Side-chain replacements in a nanobody against phosphoribosylformylglycinamidine synthase I

The target is an archaeal phosphoribosylformylglycinamidine synthase I, with the sequence: MKSKIWDKLAKFAREGRPILGICNGFQVLVELGLLPGLSYGEYPAVALAPNLSARFETRWVYLRHVNKGKCIFTKSLGNSLVRMPVAHIEGRFMARDEKVLERLIENDQLVFTYAKPDGSPAEGEYPYNPNGSTLDIAGICNEEGNIMGLMPHPERAIYSWQLPEKRSENGYADGMKIFRNMIDYIRKSRM

The starting binder is a nanobody, numbered sequentially along its chain rather than by an antibody scheme: EVQLVESGGGVVQPGGSLRLSCAASGFISSDYVAYWYRQAAGIERELIAAILDNDTTFYVDSVKGRFTISRDNSENTMYLQMNSLRAEDTGLYYCATAVDSIRGDSKKYWGQGTLVTVSS

Modelled complex:
Amino acid sequence: MKSKIWDKLAKFAREGRPILGICNGFQVLVELGLLPGLSYGEYPAVALAPNLSARFETRWVYLRHVNKGKCIFTKSLGNSLVRMPVAHIEGRFMARDEKVLERLIENDQLVFTYAKPDGSPAEGEYPYNPNGSTLDIAGICNEEGNIMGLMPHPERAIYSWQLPEKRSENGYADGMKIFRNMIDYIRKSRM
Amino acid sequence: EVQLVESGGGVVQPGGSLRLSCAASGFISSDYVAYWYRQAAGIERELIAAILDNDTTFYVDSVKGRFTISRDNSENTMYLQMNSLRAEDTGLYYCATAVDSIRGDSKKYWGQGTLVTVSS
Repeated sequence: MKSKIWDKLAKFAREGRPILGICNGFQVLVELGLLPGLSYGEYPAVALAPNLSARFETRWVYLRHVNKGKCIFTKSLGNSLVRMPVAHIEGRFMARDEKVLERLIENDQLVFTYAKPDGSPAEGEYPYNPNGSTLDIAGICNEEGNIMGLMPHPERAIYSWQLPEKRSENGYADGMKIFRNMIDYIRKSRM
Repeated sequence: EVQLVESGGGVVQPGGSLRLSCAASGFISSDYVAYWYRQAAGIERELIAAILDNDTTFYVDSVKGRFTISRDNSENTMYLQMNSLRAEDTGLYYCATAVDSIRGDSKKYWGQGTLVTVSS
């Protein structure tokens, strides 16, 4: 079963098709080696480990968008601060070593980092970084930018009424931007 | 081409502070990532702090809360403020920068290093 799914996902990825792993889906993509999808180095390059709190974390977090345009799911976000909820027990992003972190930075593979409400870095501070993730990393993409994984749930931040503070004036919340970008990418690929 | 020159290293007692500077000359685009690395005797050079082009910062656990990376784009200078220094912070400190080239490639530039010695 696992090898059949891997073969189909790997083929899908090589064809440049979009793959979005949310929470457990991010964990699966990491386990399969599709994220971070580095061309060199030892597998596995990263892991999603138990939260430092040793408990299930359920909360709304602030995220800084840090991707410079590689990630197809977030091209429209620019230098923005977004809100999404987390709900996980194994959300702590870890890299095998510092060379992996350098590659992720230099390849533009960081997508979201946990932040404080004012947009400043969480710097590992609970509850802004709810799980102890290295570099405050909340989401990454592969080298090609067509695979993204994140621990927060964009599907739970589609409409403004889902947010605790009701920040959106147009009735949508920040998670909608991710799905809209994916749809735009699919439509461009078919033209 | 980009050249990086570190300064501000020296001898300091445990618990003391130092501020390292990294002056850049040559062309630097507005989109660059700045790094600080540390190399202790007999150990590979290790990344300890970074500041991304959007001012997002990174620190390894051993320096969090004690070190602060910053930059002054008007002076093309990066800084590392080091507080509460410990003996294990002794080493050669390098700045580095990664900038996008005109051809779209990313290129990394290194300084020569400045020595920090923490001793009683």

All structures and binding effects described here are computed predictions that only experiments could confirm.

The first round makes the replacement T57A in the binder's CDR2, and computed binding goes down relative to the starting design, which serves as the reference. T57 only grazes target E123, and the alanine variant cannot be placed reliably on the target. So marginal a contact does not explain the loss, and the reference keeps its threonine.

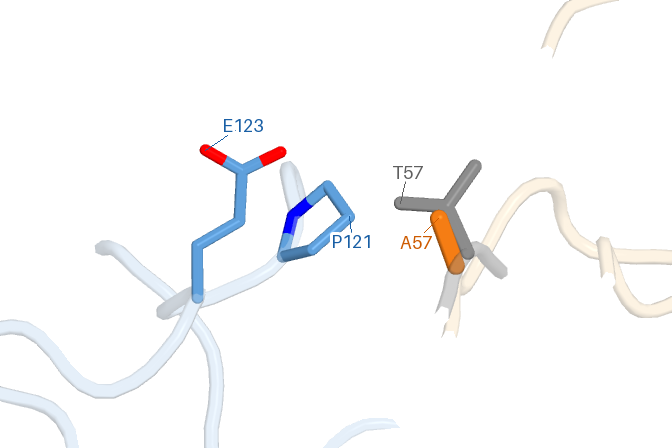
T57A is shown near target P121 and E123, with the old side chain in gray, the new one in orange and the target's residues in blue. Only one of the repeated predictions is pictured each time, with dashes for its possible hydrogen bonds; the text counts only contacts that most of the models share.

In the second round, K108S in CDR3 is predicted to impair binding. Binder K108 lies against target E106 and forms a salt bridge with it. The model finds no dependable binding geometry for the variant, but serine is short and uncharged, so it presumably supplies neither the reach nor the attraction that lysine offers a glutamate. K108 stays.

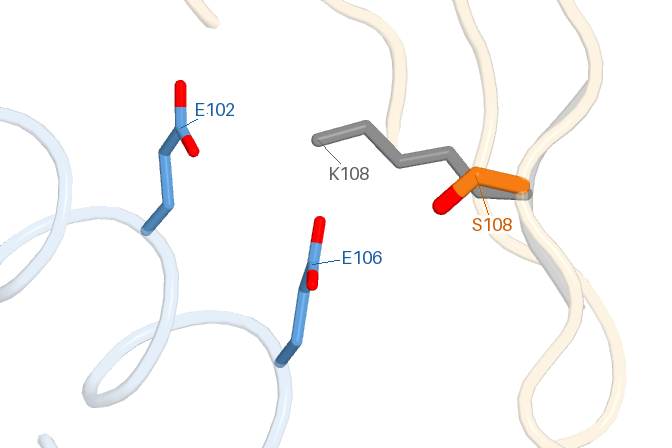
K108S is shown beside target E102 and E106, with the variant laid onto the reference pose.

Round three combines D53Y in CDR2 with K108N, and the modelled interface deteriorates. In the reference, binder D53 only brushes target K68, while binder K108 pairs with target E106. Asparagine can form hydrogen bonds but, like serine, lacks a positive charge, so the missing salt bridge is a plausible cause. The tyrosine may also contribute, since the two replacements come together and the variant's placement is uncertain. Neither is kept.

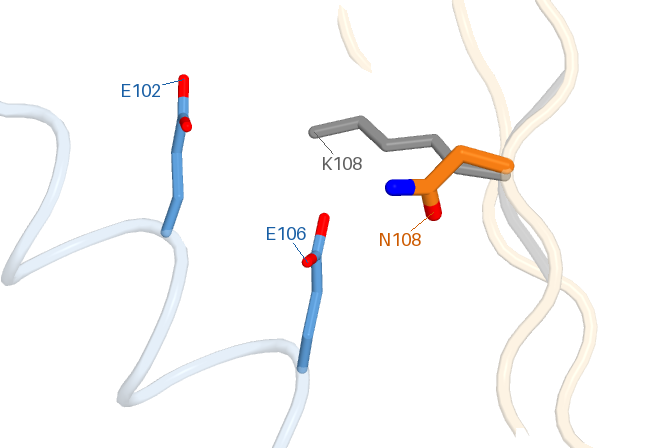
K108N is overlaid on the reference pose, with target E102 and E106 drawn.

Computed binding also goes down in round four, with F58N in CDR2. The ring of binder F58 rests against target L101 and L135, which form a hydrophobic patch. No trustworthy pose emerges for the variant, which is discarded. A small polar amide would probably cover these leucines poorly, and it would give up water without finding hydrogen-bond partners in their side chains.

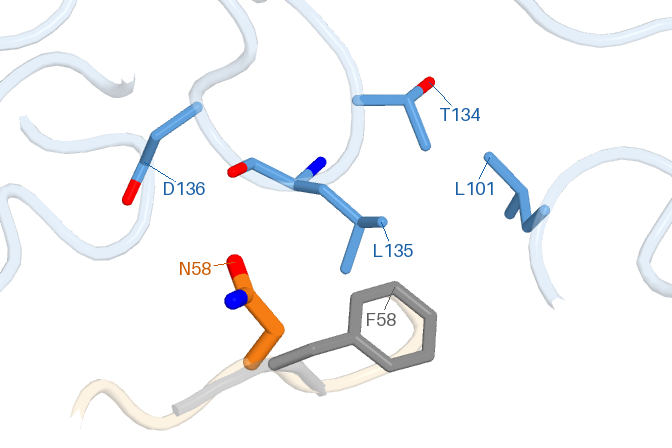
F58N is laid onto the reference pose among target L101, T134, L135 and D136.

The fifth round introduces N54D in CDR2, which is predicted to impair binding. Binder N54 is linked to target R64 by a hydrogen bond involving the backbone, whereas the variant has no well-defined position on the target. Aspartate keeps roughly the same shape but adds a negative charge and removes the side chain's ability to donate hydrogen bonds. Either difference could matter, and a nearby arginine is apparently not enough to make an acid welcome. N54 remains.

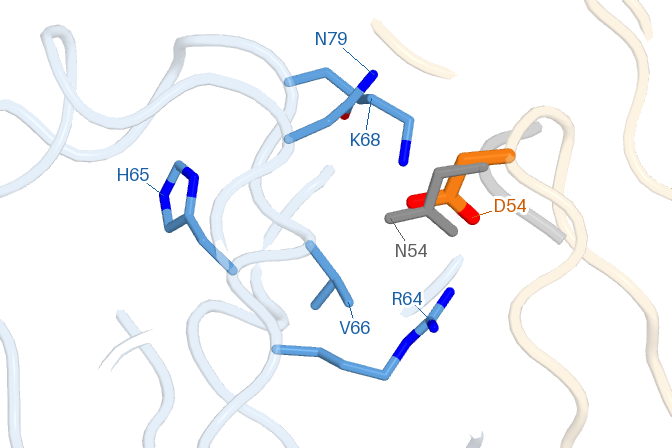
N54D is shown with target R64, H65, V66, K68 and N79.

Round six pairs T57A with F58L, and computed binding goes up sharply. Where binder F58 meets target L101 and L135, L58 settles against target I105 and L135. Position 57 stays peripheral, exchanging a faint contact with target E123 for one with P121. The nanobody shifts on the surface, so that binder L52 reaches target V66, binder D53 lies against target K68, and binder N54 hydrogen-bonds to target N79. The salt bridge from binder E44 to target K99 is lost.

Because T57A alone is unfavorable, the gain most likely comes from F58L, although the leucine is not tested without the alanine. Leucine preserves hydrophobic character in a different shape, which may let the rest of CDR2 sit more closely. Both replacements pass into the new reference.

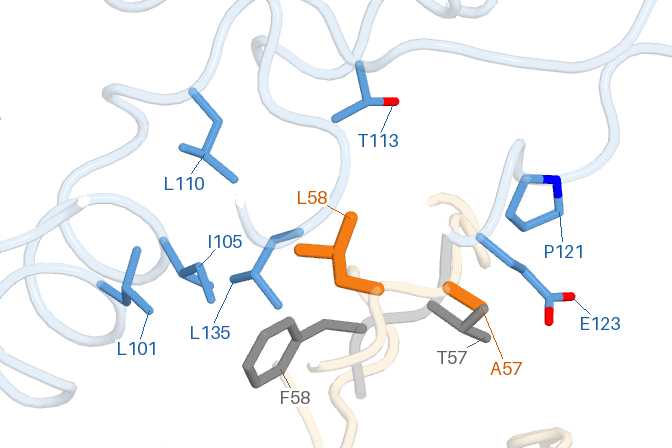
F58L and T57A are shown with target L101, I105, L110, T113, P121, E123 and L135.

With D100V in CDR3, the modelled interface improves greatly in round seven. Binder D100 has no stable partner on the target, whereas V100 nestles against target K68 and D108. Its neighbor in the binder, S101, also gains a backbone-to-backbone hydrogen bond with target E106. A reasonable inference is that aspartate is poorly suited to approaching the acidic E106 and D108, while a compact neutral side chain can lie along the hydrocarbon stem of K68 and bring the loop close. The reference now carries V100 as well.

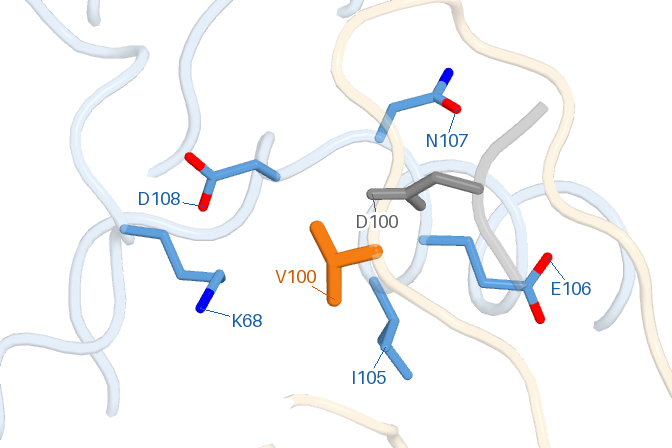
D100V is shown near target K68, I105, E106, N107 and D108, with the old binder laid onto the new pose.

Round eight makes D53K and K108H together, and computed binding goes down steeply. In the current reference, binder D53 forms a salt bridge with target K68, and binder K108 bridges to both E102 and E106 of the target. The variant cannot be positioned with confidence. Lysine at 53 would face a like charge, and the shorter, mostly neutral histidine at 108 would be a poor partner for two glutamates. The share of each in the loss is unknown, and both are dropped.

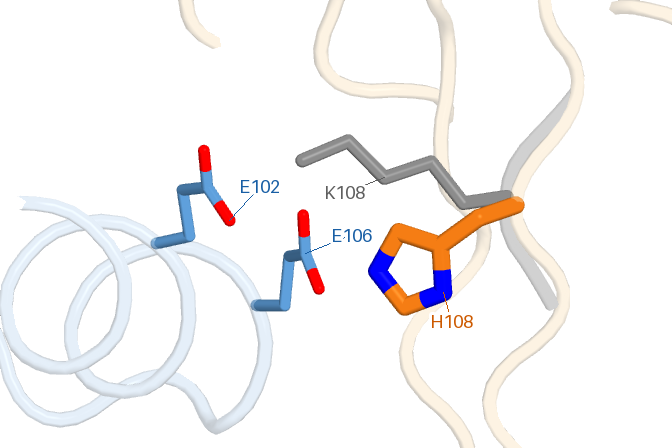
K108H appears beside target E102 and E106, with the variant superimposed on the reference pose.

Y59G, the CDR2 replacement of round nine, is predicted to impair binding. The ring of binder Y59 lies against target E123, while G59 makes only a glancing contact with target L135. Removing the side chain takes away packing surface, and glycine may also loosen the backbone next to binder L58. The tyrosine is retained.

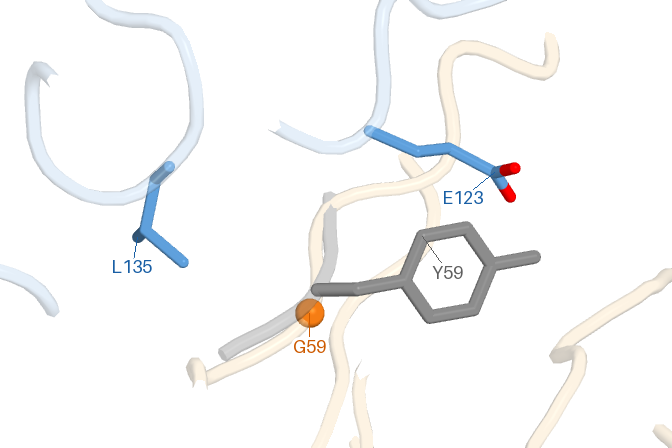
Y59G is shown with target E123 and L135.

In round ten, T56V in CDR2 comes with G104R in CDR3, and the modelled interface deteriorates. Binder V56 contacts target V66 as threonine does, but has no hydroxyl. Binder G104 scarcely reaches target N107, whereas R104 forms a salt bridge with target E143. These contacts do not account for the decline, which might reflect the lost hydroxyl or the lost backbone freedom of glycine. Despite the added salt bridge, the pair is set aside.

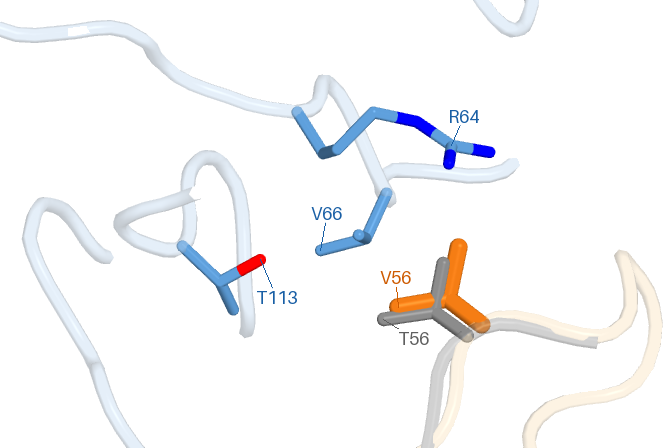
T56V is shown with target R64, V66 and T113.

Round eleven tests N54V, and computed binding goes down. In this reference, binder N54 hydrogen-bonds to the backbone of target H65, while valine finds no lasting contact. Nearby, binder L52 gains a backbone hydrogen bond to target K68, but binder D53 loses both its packing and its salt bridge with that lysine. Taken with N54D, the result suggests that a neutral polar amide helps seat this part of the loop, and N54 is again kept.

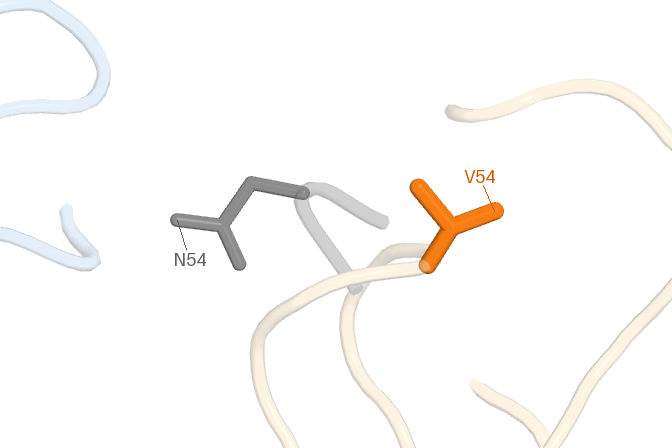
N54V is shown with the old binder laid onto the new pose and no target residue close enough to draw.

S106G in CDR3 leaves computed binding about the same in round twelve. Binder S106 only skims target E106, and glycine makes no persistent contact. The serine side chain therefore seems to contribute little, and the reference is unchanged.

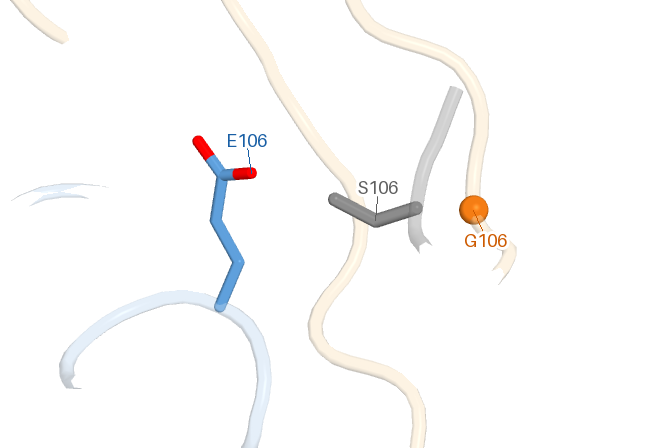
Binder S106G is shown beside target E106.

Round thirteen makes L58Y, which is predicted neither to improve nor to impair binding appreciably. Binder L58 contacts target I105 and L135, whereas the tyrosine spreads across target E98, L101, T134 and L135 and hydrogen-bonds to E98. The nanobody moves, bringing binder L47 against target E102 and binder L52 and T56 against target L135. In exchange, binder Y35 leaves target I105, binder L52 leaves target V66, and binder L47 loses its backbone hydrogen bond to target E98. Gains and losses appear to cancel, and L58 stays.

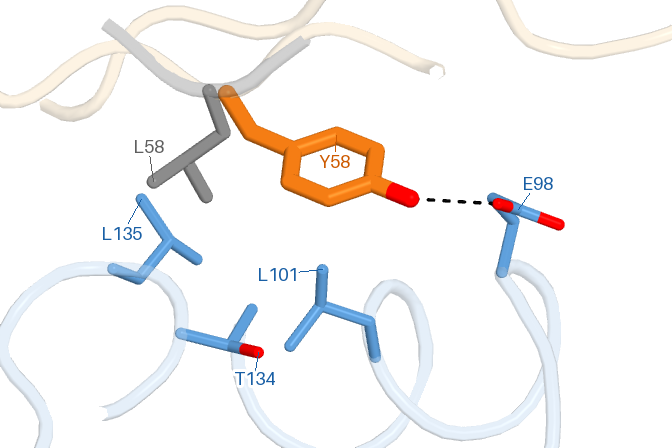
L58Y is shown with target E98, L101, T134 and L135, with the old binder laid onto the new pose.

In round fourteen, L58Y is joined by D105A in CDR3, and computed binding again holds level with the reference. The tyrosine makes the same contacts as in the previous round, with the same exchanges elsewhere as the pose shifts. Binder D105 has no consistent target contact, and A105 only just reaches target E106. Unlike the acid at position 100, this one seems to matter little. Neither replacement is carried forward.

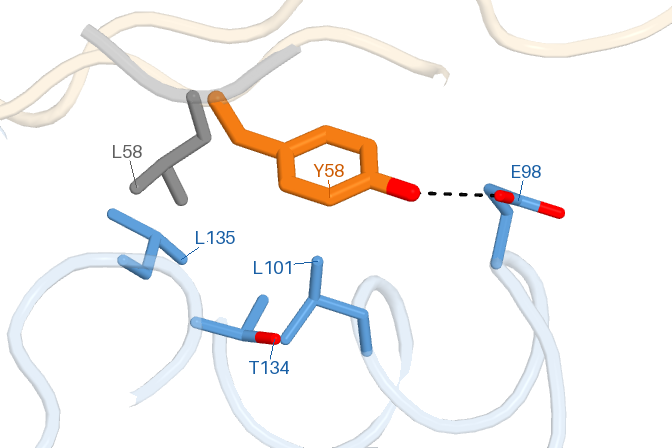
L58Y in the double variant is shown among target E98, L101, T134 and L135, with the old binder overlaid on the new pose.

With L58W in round fifteen, the modelled interface is about as good as that of the reference. Tryptophan rests on target E98 and L101 in place of leucine's contacts with I105 and L135, and the nanobody shifts with the same gains and losses elsewhere as for tyrosine. The site can evidently accommodate large rings, so the earlier benefit of F58L is unlikely to be a simple matter of smaller size. The reference keeps leucine.

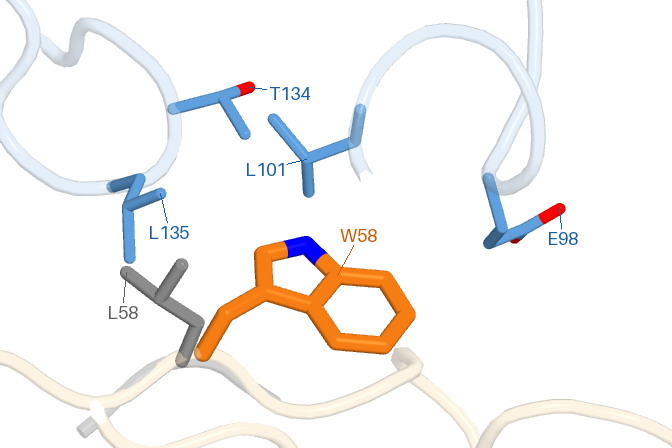
L58W is shown near target E98, L101, T134 and L135, with the old binder placed on the new pose.

Round sixteen introduces D53P, and computed binding goes up. Binder D53 both lies against target K68 and forms a salt bridge with it, while proline keeps only the packing. That charge pair is thus dispensable in the model. The contacts alone do not explain the gain, but proline restricts the backbone and may hold CDR2 in a shape suited to the target. P53 enters the reference.

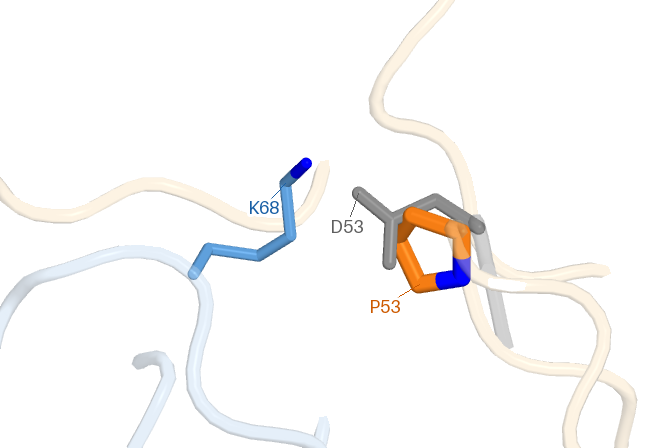
D53P is shown with target K68.

Y35F in CDR1 and T56I in CDR2, made together in round seventeen, are predicted to impair binding severely. Binder F35 still lies against target I105 and E106 but cannot make the tyrosine's hydrogen bond to E106. Binder I56 keeps the contact with target V66 and leans on target R64, to which T56 hydrogen-bonds in this reference. Target I105 also gains contact with binder L58 and loses it with binder L52. Each replacement removes a hydrogen-bonding hydroxyl, which probably costs more than nonpolar packing returns, although their effects cannot be separated. Both are discarded.

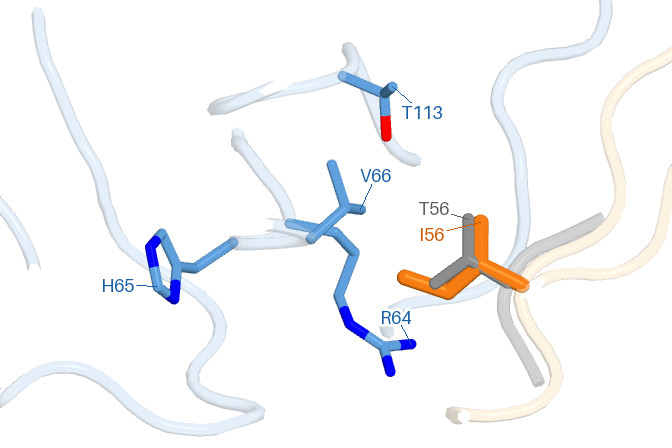
T56I is shown with target R64, H65, V66 and T113.

The best design of the series is the reference from round sixteen, which carries D53P, T57A, F58L and D100V. Its interface is modelled with confidence, and its computed binding is far better than that of the starting design. Its sequence is: EVQLVESGGGVVQPGGSLRLSCAASGFISSDYVAYWYRQAAGIERELIAAILPNDTALYVDSVKGRFTISRDNSENTMYLQMNSLRAEDTGLYYCATAVVSIRGDSKKYWGQGTLVTVSS

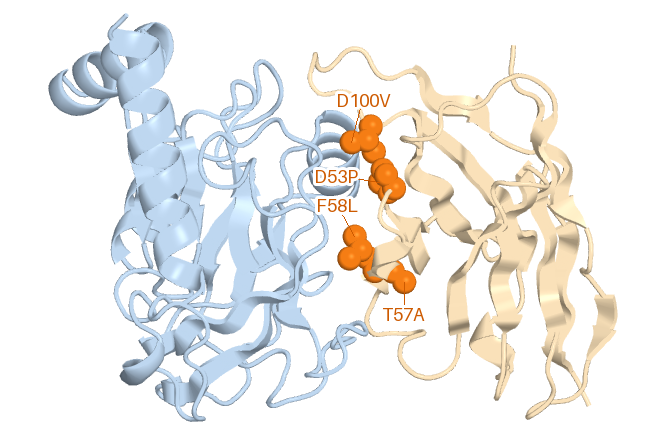
The whole final complex is shown with the target in pale blue, the binder in pale orange and the side chains that differ from the start as orange spheres.

The predictions favor a binder that covers the target's hydrophobic V66, I105 and L135 while offering polar partners to its helical glutamates. In the best design, binder V33, Y35 and L52 surround target I105, binder L52 and T56 cover target V66, and binder L58 rests on target L135. Binder Y35 and Y37 hydrogen-bond to target E106 and E102, respectively, and binder K108 forms salt bridges with both. Target K68 is met by binder D31, P53 and V100, while binder Y59 lies against target E123 and binder I102 against target G69 and K70. Of these binder positions, 31, 33, 37, 52 and 102 are never varied, so their roles rest on modelled contacts alone.

Among the varied positions, the predictions favor lysine at 108, a compact nonpolar valine at 100, proline at 53, asparagine at 54 and tyrosine at 59. Position 58 appears to need hydrophobic surface, with leucine, tyrosine and tryptophan faring similarly. The hydroxyls at 35 and 56 seem worth keeping, though that evidence comes from paired replacements, while binder positions 105 and 106 tolerate the changes tried. The predictions argue against removing the positive charge that faces target E102 and E106, placing an acid at binder position 54 or 100, putting a small polar residue at 58, or stripping the side chain from 59.